# Side-chain swaps in a minibinder against a bacterial acetyltransferase

The target was the bacterial [ribosomal protein bS18]-alanine N-acetyltransferase.

Target sequence: MRQIRKIEIKDKSTVLSLEHKIFKDPWSETLIKEQLTNECSINLYYLKDNMVCGYALSHNYLDFMEIQRIGVLREFRGENIGTKLLEYIESLCCELGIKKISLEVRESNENAIKTYNNFGFKVDSVRKKYYKKCPEDAILMSKSLS

Starting binder: MTLSEEEVQRIIDELYERVKNSDDPEVIRAALRELAELERESGNLTPEMIRFAAELYRKSRKQQ

Computed backbone of the complex, before any changes:
Amino acid sequence: MRQIRKIEIKDKSTVLSLEHKIFKDPWSETLIKEQLTNECSINLYYLKDNMVCGYALSHNYLDFMEIQRIGVLREFRGENIGTKLLEYIESLCCELGIKKISLEVRESNENAIKTYNNFGFKVDSVRKKYYKKCPEDAILMSKSLS
Amino acid sequence: MTLSEEEVQRIIDELYERVKNSDDPEVIRAALRELAELERESGNLTPEMIRFAAELYRKSRKQQ
């Protein structure tokens, strides 16, 4: 059984664990707590047989939806989980009247960039030294929704 | 070109001053847009920025 559901504040420690497993620059506990408790956030799990396989953290900024984080556990990569999370977010944008989705991605993350391109994201700009703790340039991308 | 932490804070402070005494929906929505673009352009997401965005989001929704 595959499903997407809302992340709740009680899931904070699970999100923290996923951050440390997936990212070299995990978010702090304080940032995750703020993300999970604010009114503008949209926070989603992807579940396979009740196991959390990936997640997306985003903000409804009214004029656009900003995806702040999207991560898939290594053992579940290649199952289109990232694409399924993007499809869900896009459907939410349509319901909410939001006409643009934006994100940032590490320049070295070739697989994610390919996924975003295939999903219809276009490059907006490149930002030098965007990522600070593990320094790297970012590719800023967005998708216009009709 | 990435903004310094000081420039980011200066912009946040200016946005706060703009909205602290305003009930104009267009001012509040514009401030949220500017804060969101600042976050996107700076790469510097902080708990303060999330809290401020949530405040502007709430004010914008209650006026619509």

All structures and binding outcomes here were computed, and none was checked by experiment.

## Trial 1: G43F + L45V

Per the model, G43F + L45V probably impaired recognition of the target severely. In the starting binder, loop residue Gly43 grazed target Tyr130, while Leu45 rested against target Trp27, His59 and Gln68. The variant could not be placed reliably, so its contacts were unknown. Losing glycine's flexibility or leucine's reach might have been responsible. The starting design remained the parent.

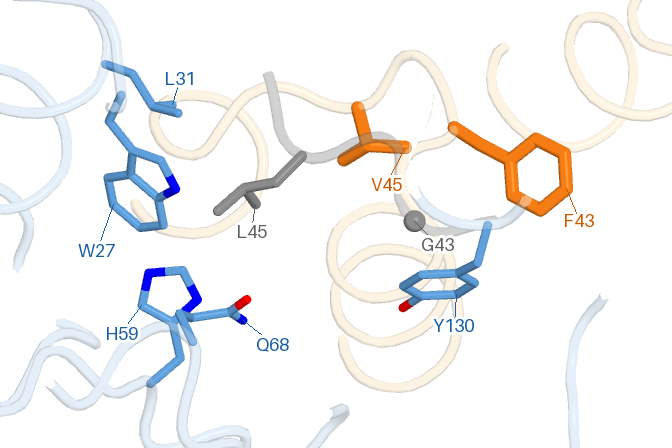
L45V and G43F, laid onto the parent's pose near target Trp27, His59, Gln68 and Tyr130, with old side chains gray, new ones orange and target residues blue. Each close-up shows one of several predicted models, with close polar atoms joined by dashes; the text goes by what most predictions agree on, which may be fewer bonds.

## Trial 2: T2R + S60F

Predicted affinity improved with T2R + S60F. Near the binder's N-terminus, Thr2 had only skimmed the target, whereas Arg2 hydrogen-bonded to the backbone of target Lys129 and lay against Lys132 despite their like charges. In helix 3, Phe60 turned serine's faint touch on target Leu62 into hydrophobic packing. Either could have helped, and both were carried into the new parent.

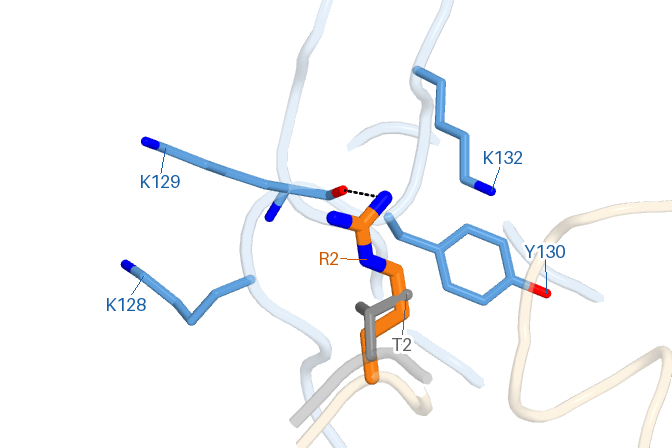
T2R beside target Lys128, Lys129, Tyr130 and Lys132.

## Trial 3: E39D + A54V

The computed effect of E39D + A54V was unfavorable for binding. Binder Glu39, in helix 2, had hydrogen-bonded to target Gln68 while sitting near the acidic Glu66 and Glu104. Asp39 kept that bond and added one to target Tyr61. In helix 3, Val54 met target Asn38 as alanine had.

However, binder Arg40 lost its salt bridge to target Glu66, and binder Tyr57 left target Asn60. Valine's branched side chain may have nudged the helix away. The parent stayed.

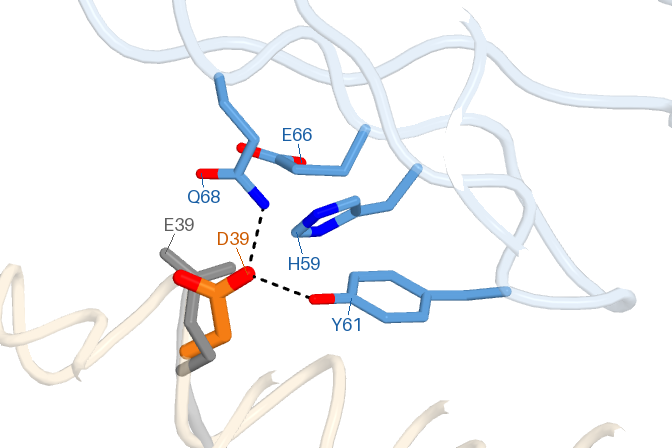
E39D among target His59, Tyr61, Glu66 and Gln68.

## Trial 4: R29Y + Y57H

For predicted binding, R29Y + Y57H was harmful. In binder helix 2, Tyr29 packed against target Leu62 and Asp63 but gave up arginine's salt bridge to Asp63. In helix 3, His57 retained tyrosine's contacts with target Glu39, Cys40, Asn60 and Leu62, adding a hydrogen bond to the Asn60 backbone. The lost charge pair or the smaller ring may have outweighed such gains. Neither swap was kept.

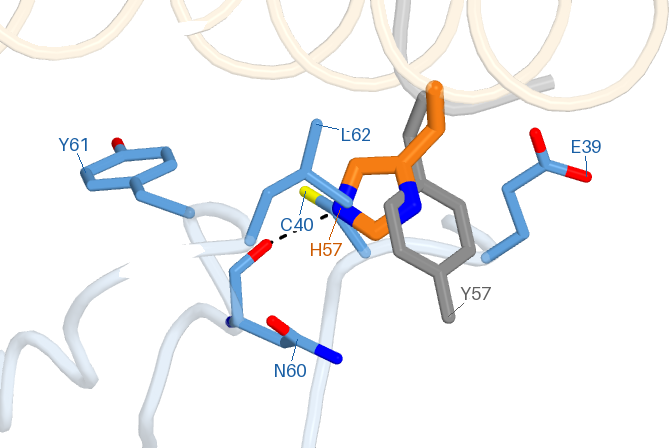
Y57H against target Glu39, Cys40, Asn60 and Leu62.

## Trial 5: R33W + A54S

With R33W + A54S, modelled binding stayed about level with the parent's. Trp33, in binder helix 2, traded a salt bridge with target Asp63 for packing on Asp63 and Phe64. Binder Ser54 stayed against target Asn38 and hydrogen-bonded to the backbone of target Glu39. These additions may have offset the missing bridge, but the parent was retained.

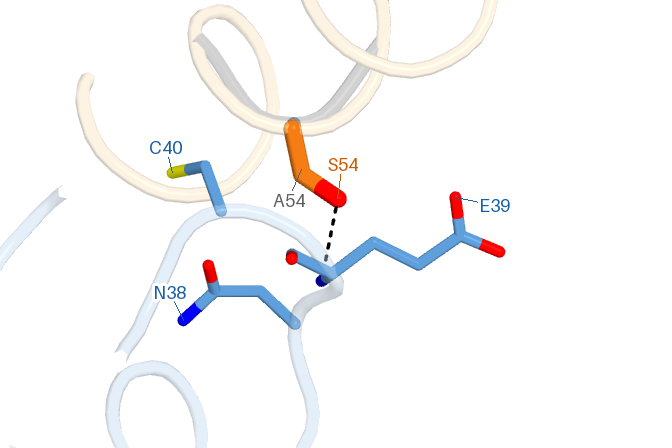
A54S next to target Asn38, Glu39 and Cys40.

## Trial 6: G43Y + I50Y

After G43Y + I50Y, expected affinity fell sharply. Binder Tyr43 settled against target Tyr130. In helix 3, Ile50 had nestled among target Leu31, Glu34, Gln35, Asn38 and His59; Tyr50 lost the Gln35 contact but reached Trp27 and hydrogen-bonded to Gln68.

Meanwhile, binder Leu45 came away from target His59 and Gln68, suggesting that the bigger ring had crowded it out. Replacing the loop glycine was also suspect. The variant was dropped.

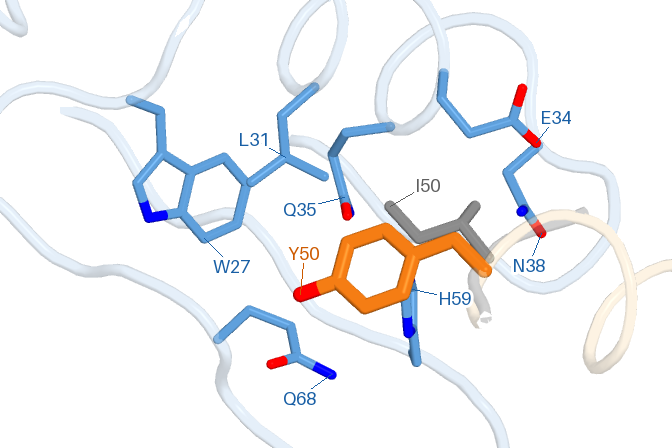
I50Y among target Trp27, Leu31, Glu34, Gln35, Asn38, His59 and Gln68.

## Trial 7: E39R + P47H

The model suggested that E39R + P47H weakened recognition. Binder Arg39 replaced like-charge proximity with salt bridges to target Glu66 and Glu104, although binder Arg40 lost its own bridge to Glu104. Early in helix 3, Pro47 had covered target Thr30, Leu31 and Glu34, while histidine reached only Glu34. Lost packing and competition between the arginines could each have cancelled the better charge match. The parent stood.

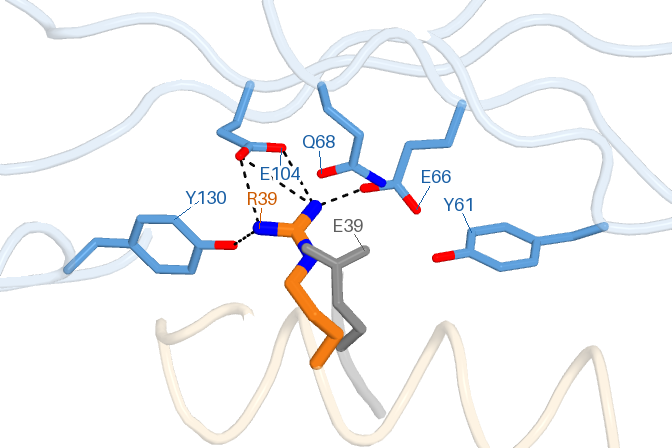
E39R near target Glu66, Glu104 and Tyr130.

## Trial 8: E5K + E37K

Predicted affinity was compromised by E5K + E37K. Glu5, in binder helix 1, had formed a salt bridge with target Lys132, which lysine could not do. Position 37, in helix 2, had no lasting target contact before or after. The broken bridge was the simplest explanation, though the swaps were not separated. Both were discarded.

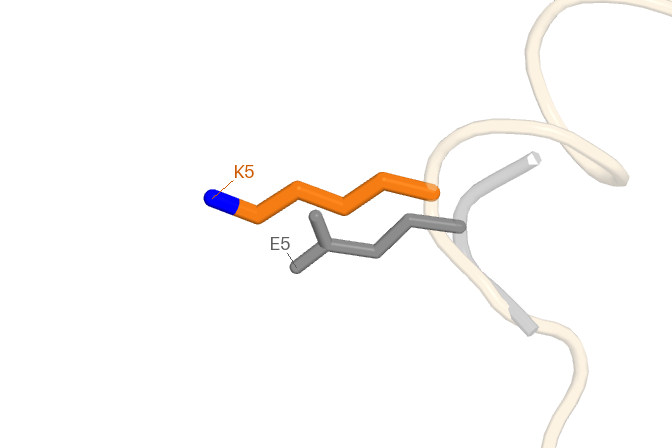
E5K, with the old binder laid onto the new pose and no target residue near enough to draw.

## Trial 9: R33K + F60L

The modelled effect of R33K + F60L on binding was strongly unfavorable. In the parent, binder Arg33 paired with target Asp63 and binder Phe60 leaned on target Leu62. The variant had no dependable placement, leaving the cause unclear. These swaps preserved charge and hydrophobicity, respectively, so side-chain shape may have mattered along this stretch of the target. The parent was unchanged.

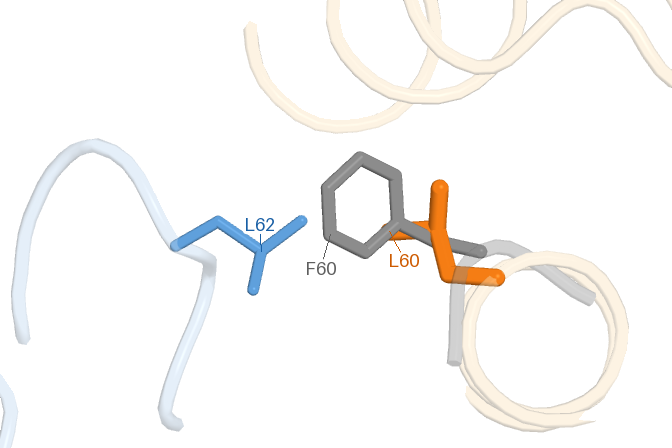
F60L beside target Leu62, with the variant laid onto the parent's pose.

## Trial 10: G43Q + A53M

For computed binding, G43Q + A53M was very harmful. Binder Gln43 packed against target Tyr130 and hydrogen-bonded to its backbone. In helix 3, Met53 pressed against target Cys40, His59 and Tyr61, where alanine had scarcely brushed the surface.

These added contacts did not explain the decline. Methionine may have overfilled a tight space, or the loop may have needed glycine's unusual backbone angles: every replacement of Gly43 had fared badly, though always with a second swap. Neither change was adopted.

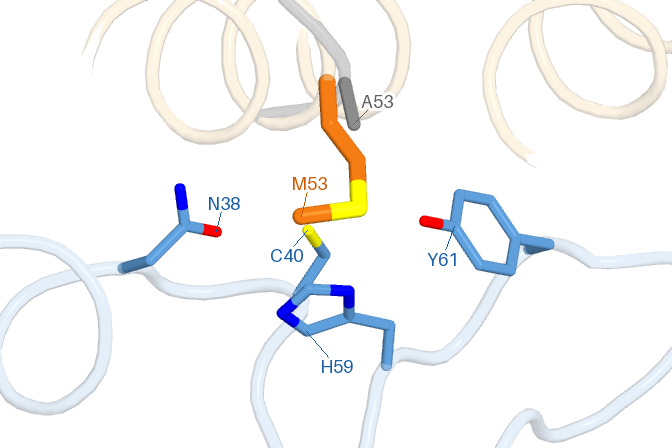
A53M facing target Asn38, Cys40, His59 and Tyr61.

## Trial 11: L32M + A54G

With L32M + A54G, predicted binding improved over the parent. Met32, in binder helix 2, covered target Tyr61 and Leu62 as leucine had. Gly54 exchanged side-chain packing on target Asn38 for a hydrogen bond from its backbone. The backbone of binder Ile50 also bonded to Asn38, and binder Ala53 settled onto target Tyr61.

Removing a methyl group plausibly let helix 3 sit closer, consistent with the poorer valine and neutral serine variants, although none isolated position 54. Both swaps entered the new parent.

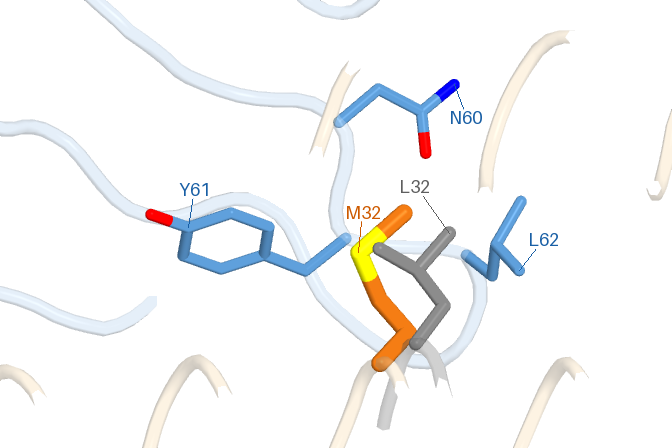
L32M beside target Asn60, Tyr61 and Leu62.

## Trial 12: R40N + E41R

Under R40N + E41R, expected affinity was maintained. In helix 2, binder Arg40 had a salt bridge with target Glu66 and a backbone hydrogen bond to target Arg127; Asn40 made only glancing contacts. Position 41 merely grazed Arg127 with either charge. Binder Glu39 gained hydrogen bonds to target Tyr61 and Gln68, perhaps compensating. The parent stayed.

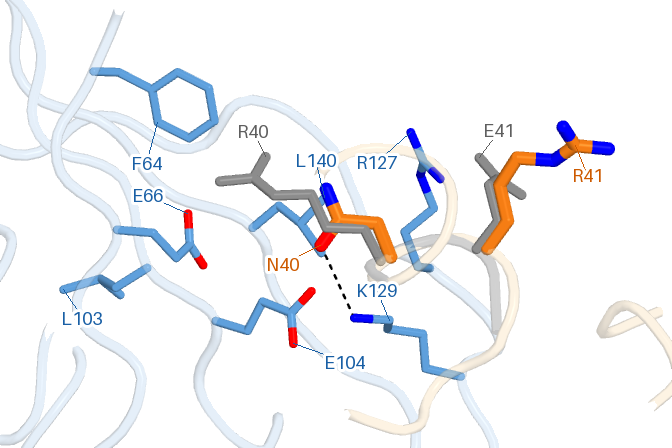
R40N and E41R near target Glu66, Glu104, Arg127 and Leu140.

## Trial 13: E39S + R51Q

Per the model, E39S + R51Q probably left recognition intact. Binder Ser39 removed a negative charge near target Glu66 and Glu104 but hardly contacted the target. In helix 3, Gln51 still packed against target Glu34, with a hydrogen bond replacing arginine's salt bridge. Relieved repulsion may have balanced weaker attraction, or both mattered little. Neither was carried forward.

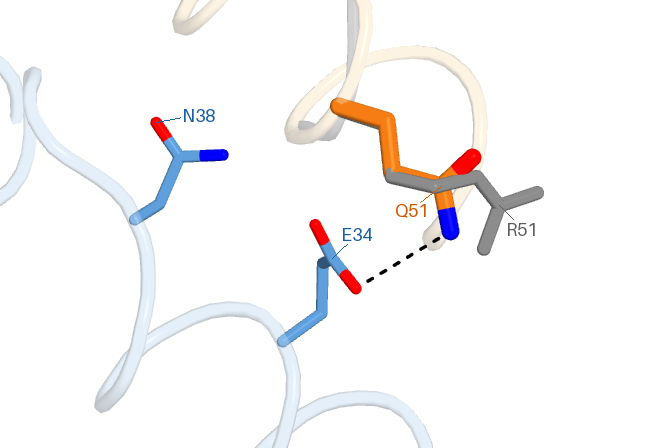
R51Q beside target Glu34 and Asn38.

## Trial 14: R40N + K62E

Computed affinity was essentially unaltered by R40N + K62E. Binder Asn40 again surrendered the bridge to target Glu66, and binder Glu39 again bonded to target Tyr61 and Gln68. Binder position 62, late in helix 3, made no persistent target contact either way. This repeat suggested that Arg40 was dispensable, though the parent kept it.

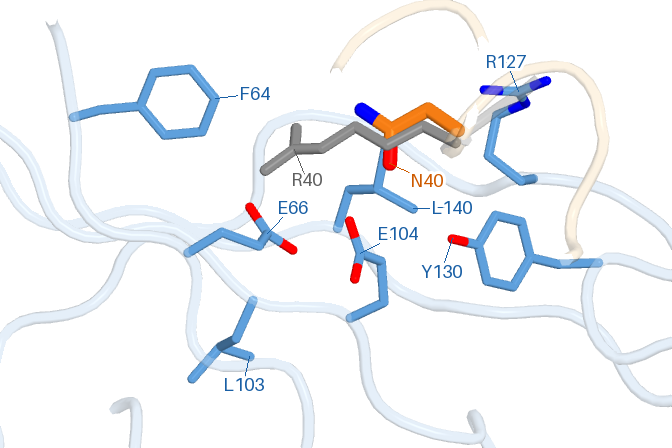
R40N near target Glu66, Glu104, Arg127, Tyr130 and Leu140.

## Trial 15: E41D + F60R

The predicted effect of E41D + F60R was unfavorable. Binder Asp41 turned a faint contact with target Arg127 into a salt bridge. Binder Arg60 still lay against target Leu62, but offered a flexible, charged chain in place of an aromatic face. Together with the leucine variant, this hinted that phenylalanine suited the spot. The variant was set aside.

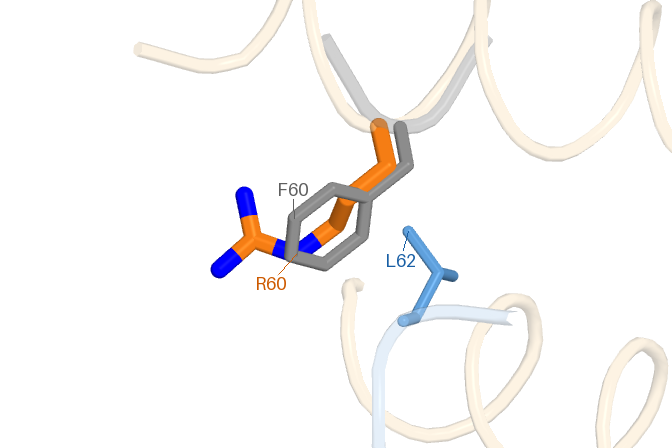
F60R against target Leu62.

## Trial 16: R2Y + S42F

For modelled binding, R2Y + S42F made little difference. Binder Tyr2 hydrogen-bonded to the backbone of target Lys129 and packed against Lys129 and Lys132, without arginine's like charge. Phe42, in helix 2, only brushed target Lys132, where serine had no regular contact. Position 2 seemed to accept different large side chains. The parent was retained.

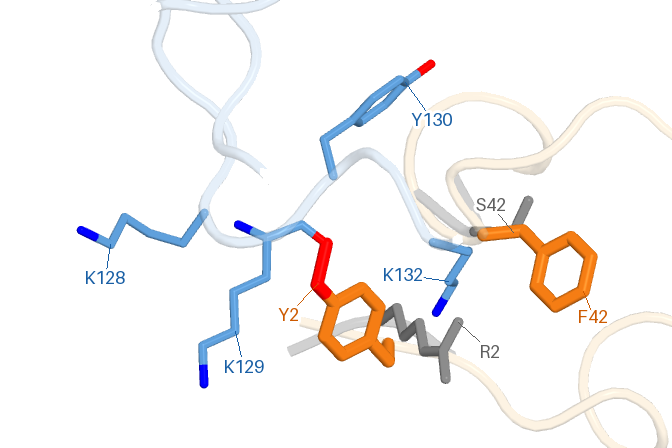
R2Y and S42F near target Lys128, Lys129, Tyr130 and Lys132.

## Trial 17: L45F + A53V

With L45F + A53V, predicted binding deteriorated relative to the parent. Binder Phe45 met the same target residues as leucine: Trp27, His59 and Gln68. Binder Val53 kept alanine's contact with target Tyr61 and added Cys40. No lost contact accounted for the decline, but extra bulk may have spoiled a close fit, as suspected with Met53. Both swaps were dropped.

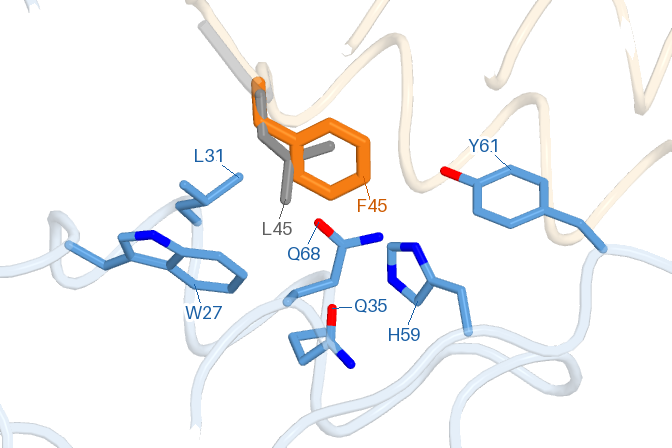
L45F among target Trp27, His59 and Gln68.

## Trial 18: R40M + P47Q

After R40M + P47Q, expected affinity held roughly steady. Binder Met40 lost the bridge to target Glu66 and only skimmed the surface. Binder Gln47 left target Leu31 but kept Thr30 and Glu34, hydrogen-bonding to the latter. Those contacts may have distinguished it from the earlier histidine. The parent remained.

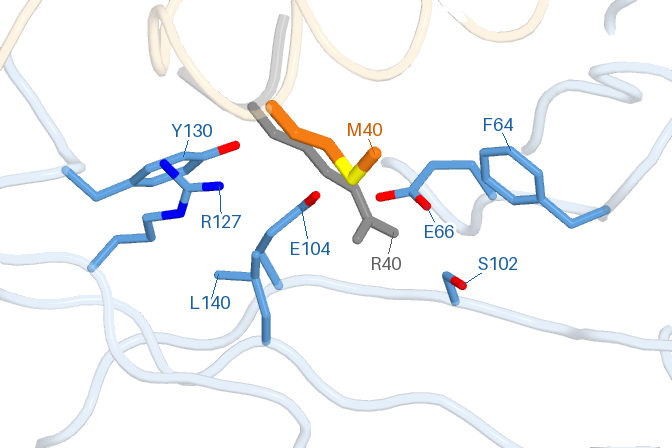
R40M near target Phe64, Glu66, Glu104 and Tyr130.

## The resulting design

The best design came from trial 11 and carried T2R + L32M + A54G + S60F. It was predicted to bind far better than the start, with a confidently modelled interface.

Final binder: MRLSEEEVQRIIDELYERVKNSDDPEVIRAAMRELAELERESGNLTPEMIRFAGELYRKFRKQQ

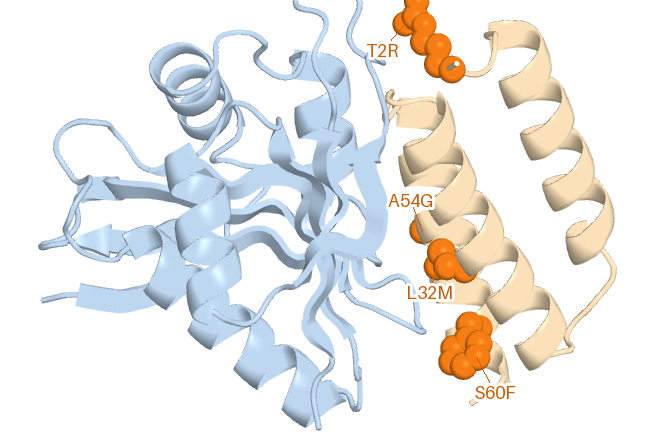
The final complex, with the target pale blue, the binder pale orange and side chains that differ from the start as orange spheres.

## What this target wanted from a binder

Because swaps came in pairs, preferences at single positions remained inferences. The predictions favored hydrophobic cover around target Tyr61 and Leu62, supplied by binder Met32, Ala36 and the aromatic Tyr57 and Phe60. Binder Arg29 and Arg33 complemented target Asp63, while Arg58 paired with target Glu39.

They also favored medium-sized aliphatic residues at binder Leu45 and Ile50, around target Trp27, Leu31 and His59, with proline or glutamine at 47. Small residues suited binder positions 53 and 54, near target Tyr61 and Asn38, and glycine suited the loop at 43. Near target Lys129 and Lys132, a large residue at binder position 2 and an acid at 5 appeared useful.

The predictions argued against replacing Gly43, adding bulk at binder positions 45, 50 or 53, branching at 54, or giving up the aromatic ring at 60. Binder Arg40 and Arg51 appeared replaceable, and new salt bridges did not by themselves bring better predicted binding.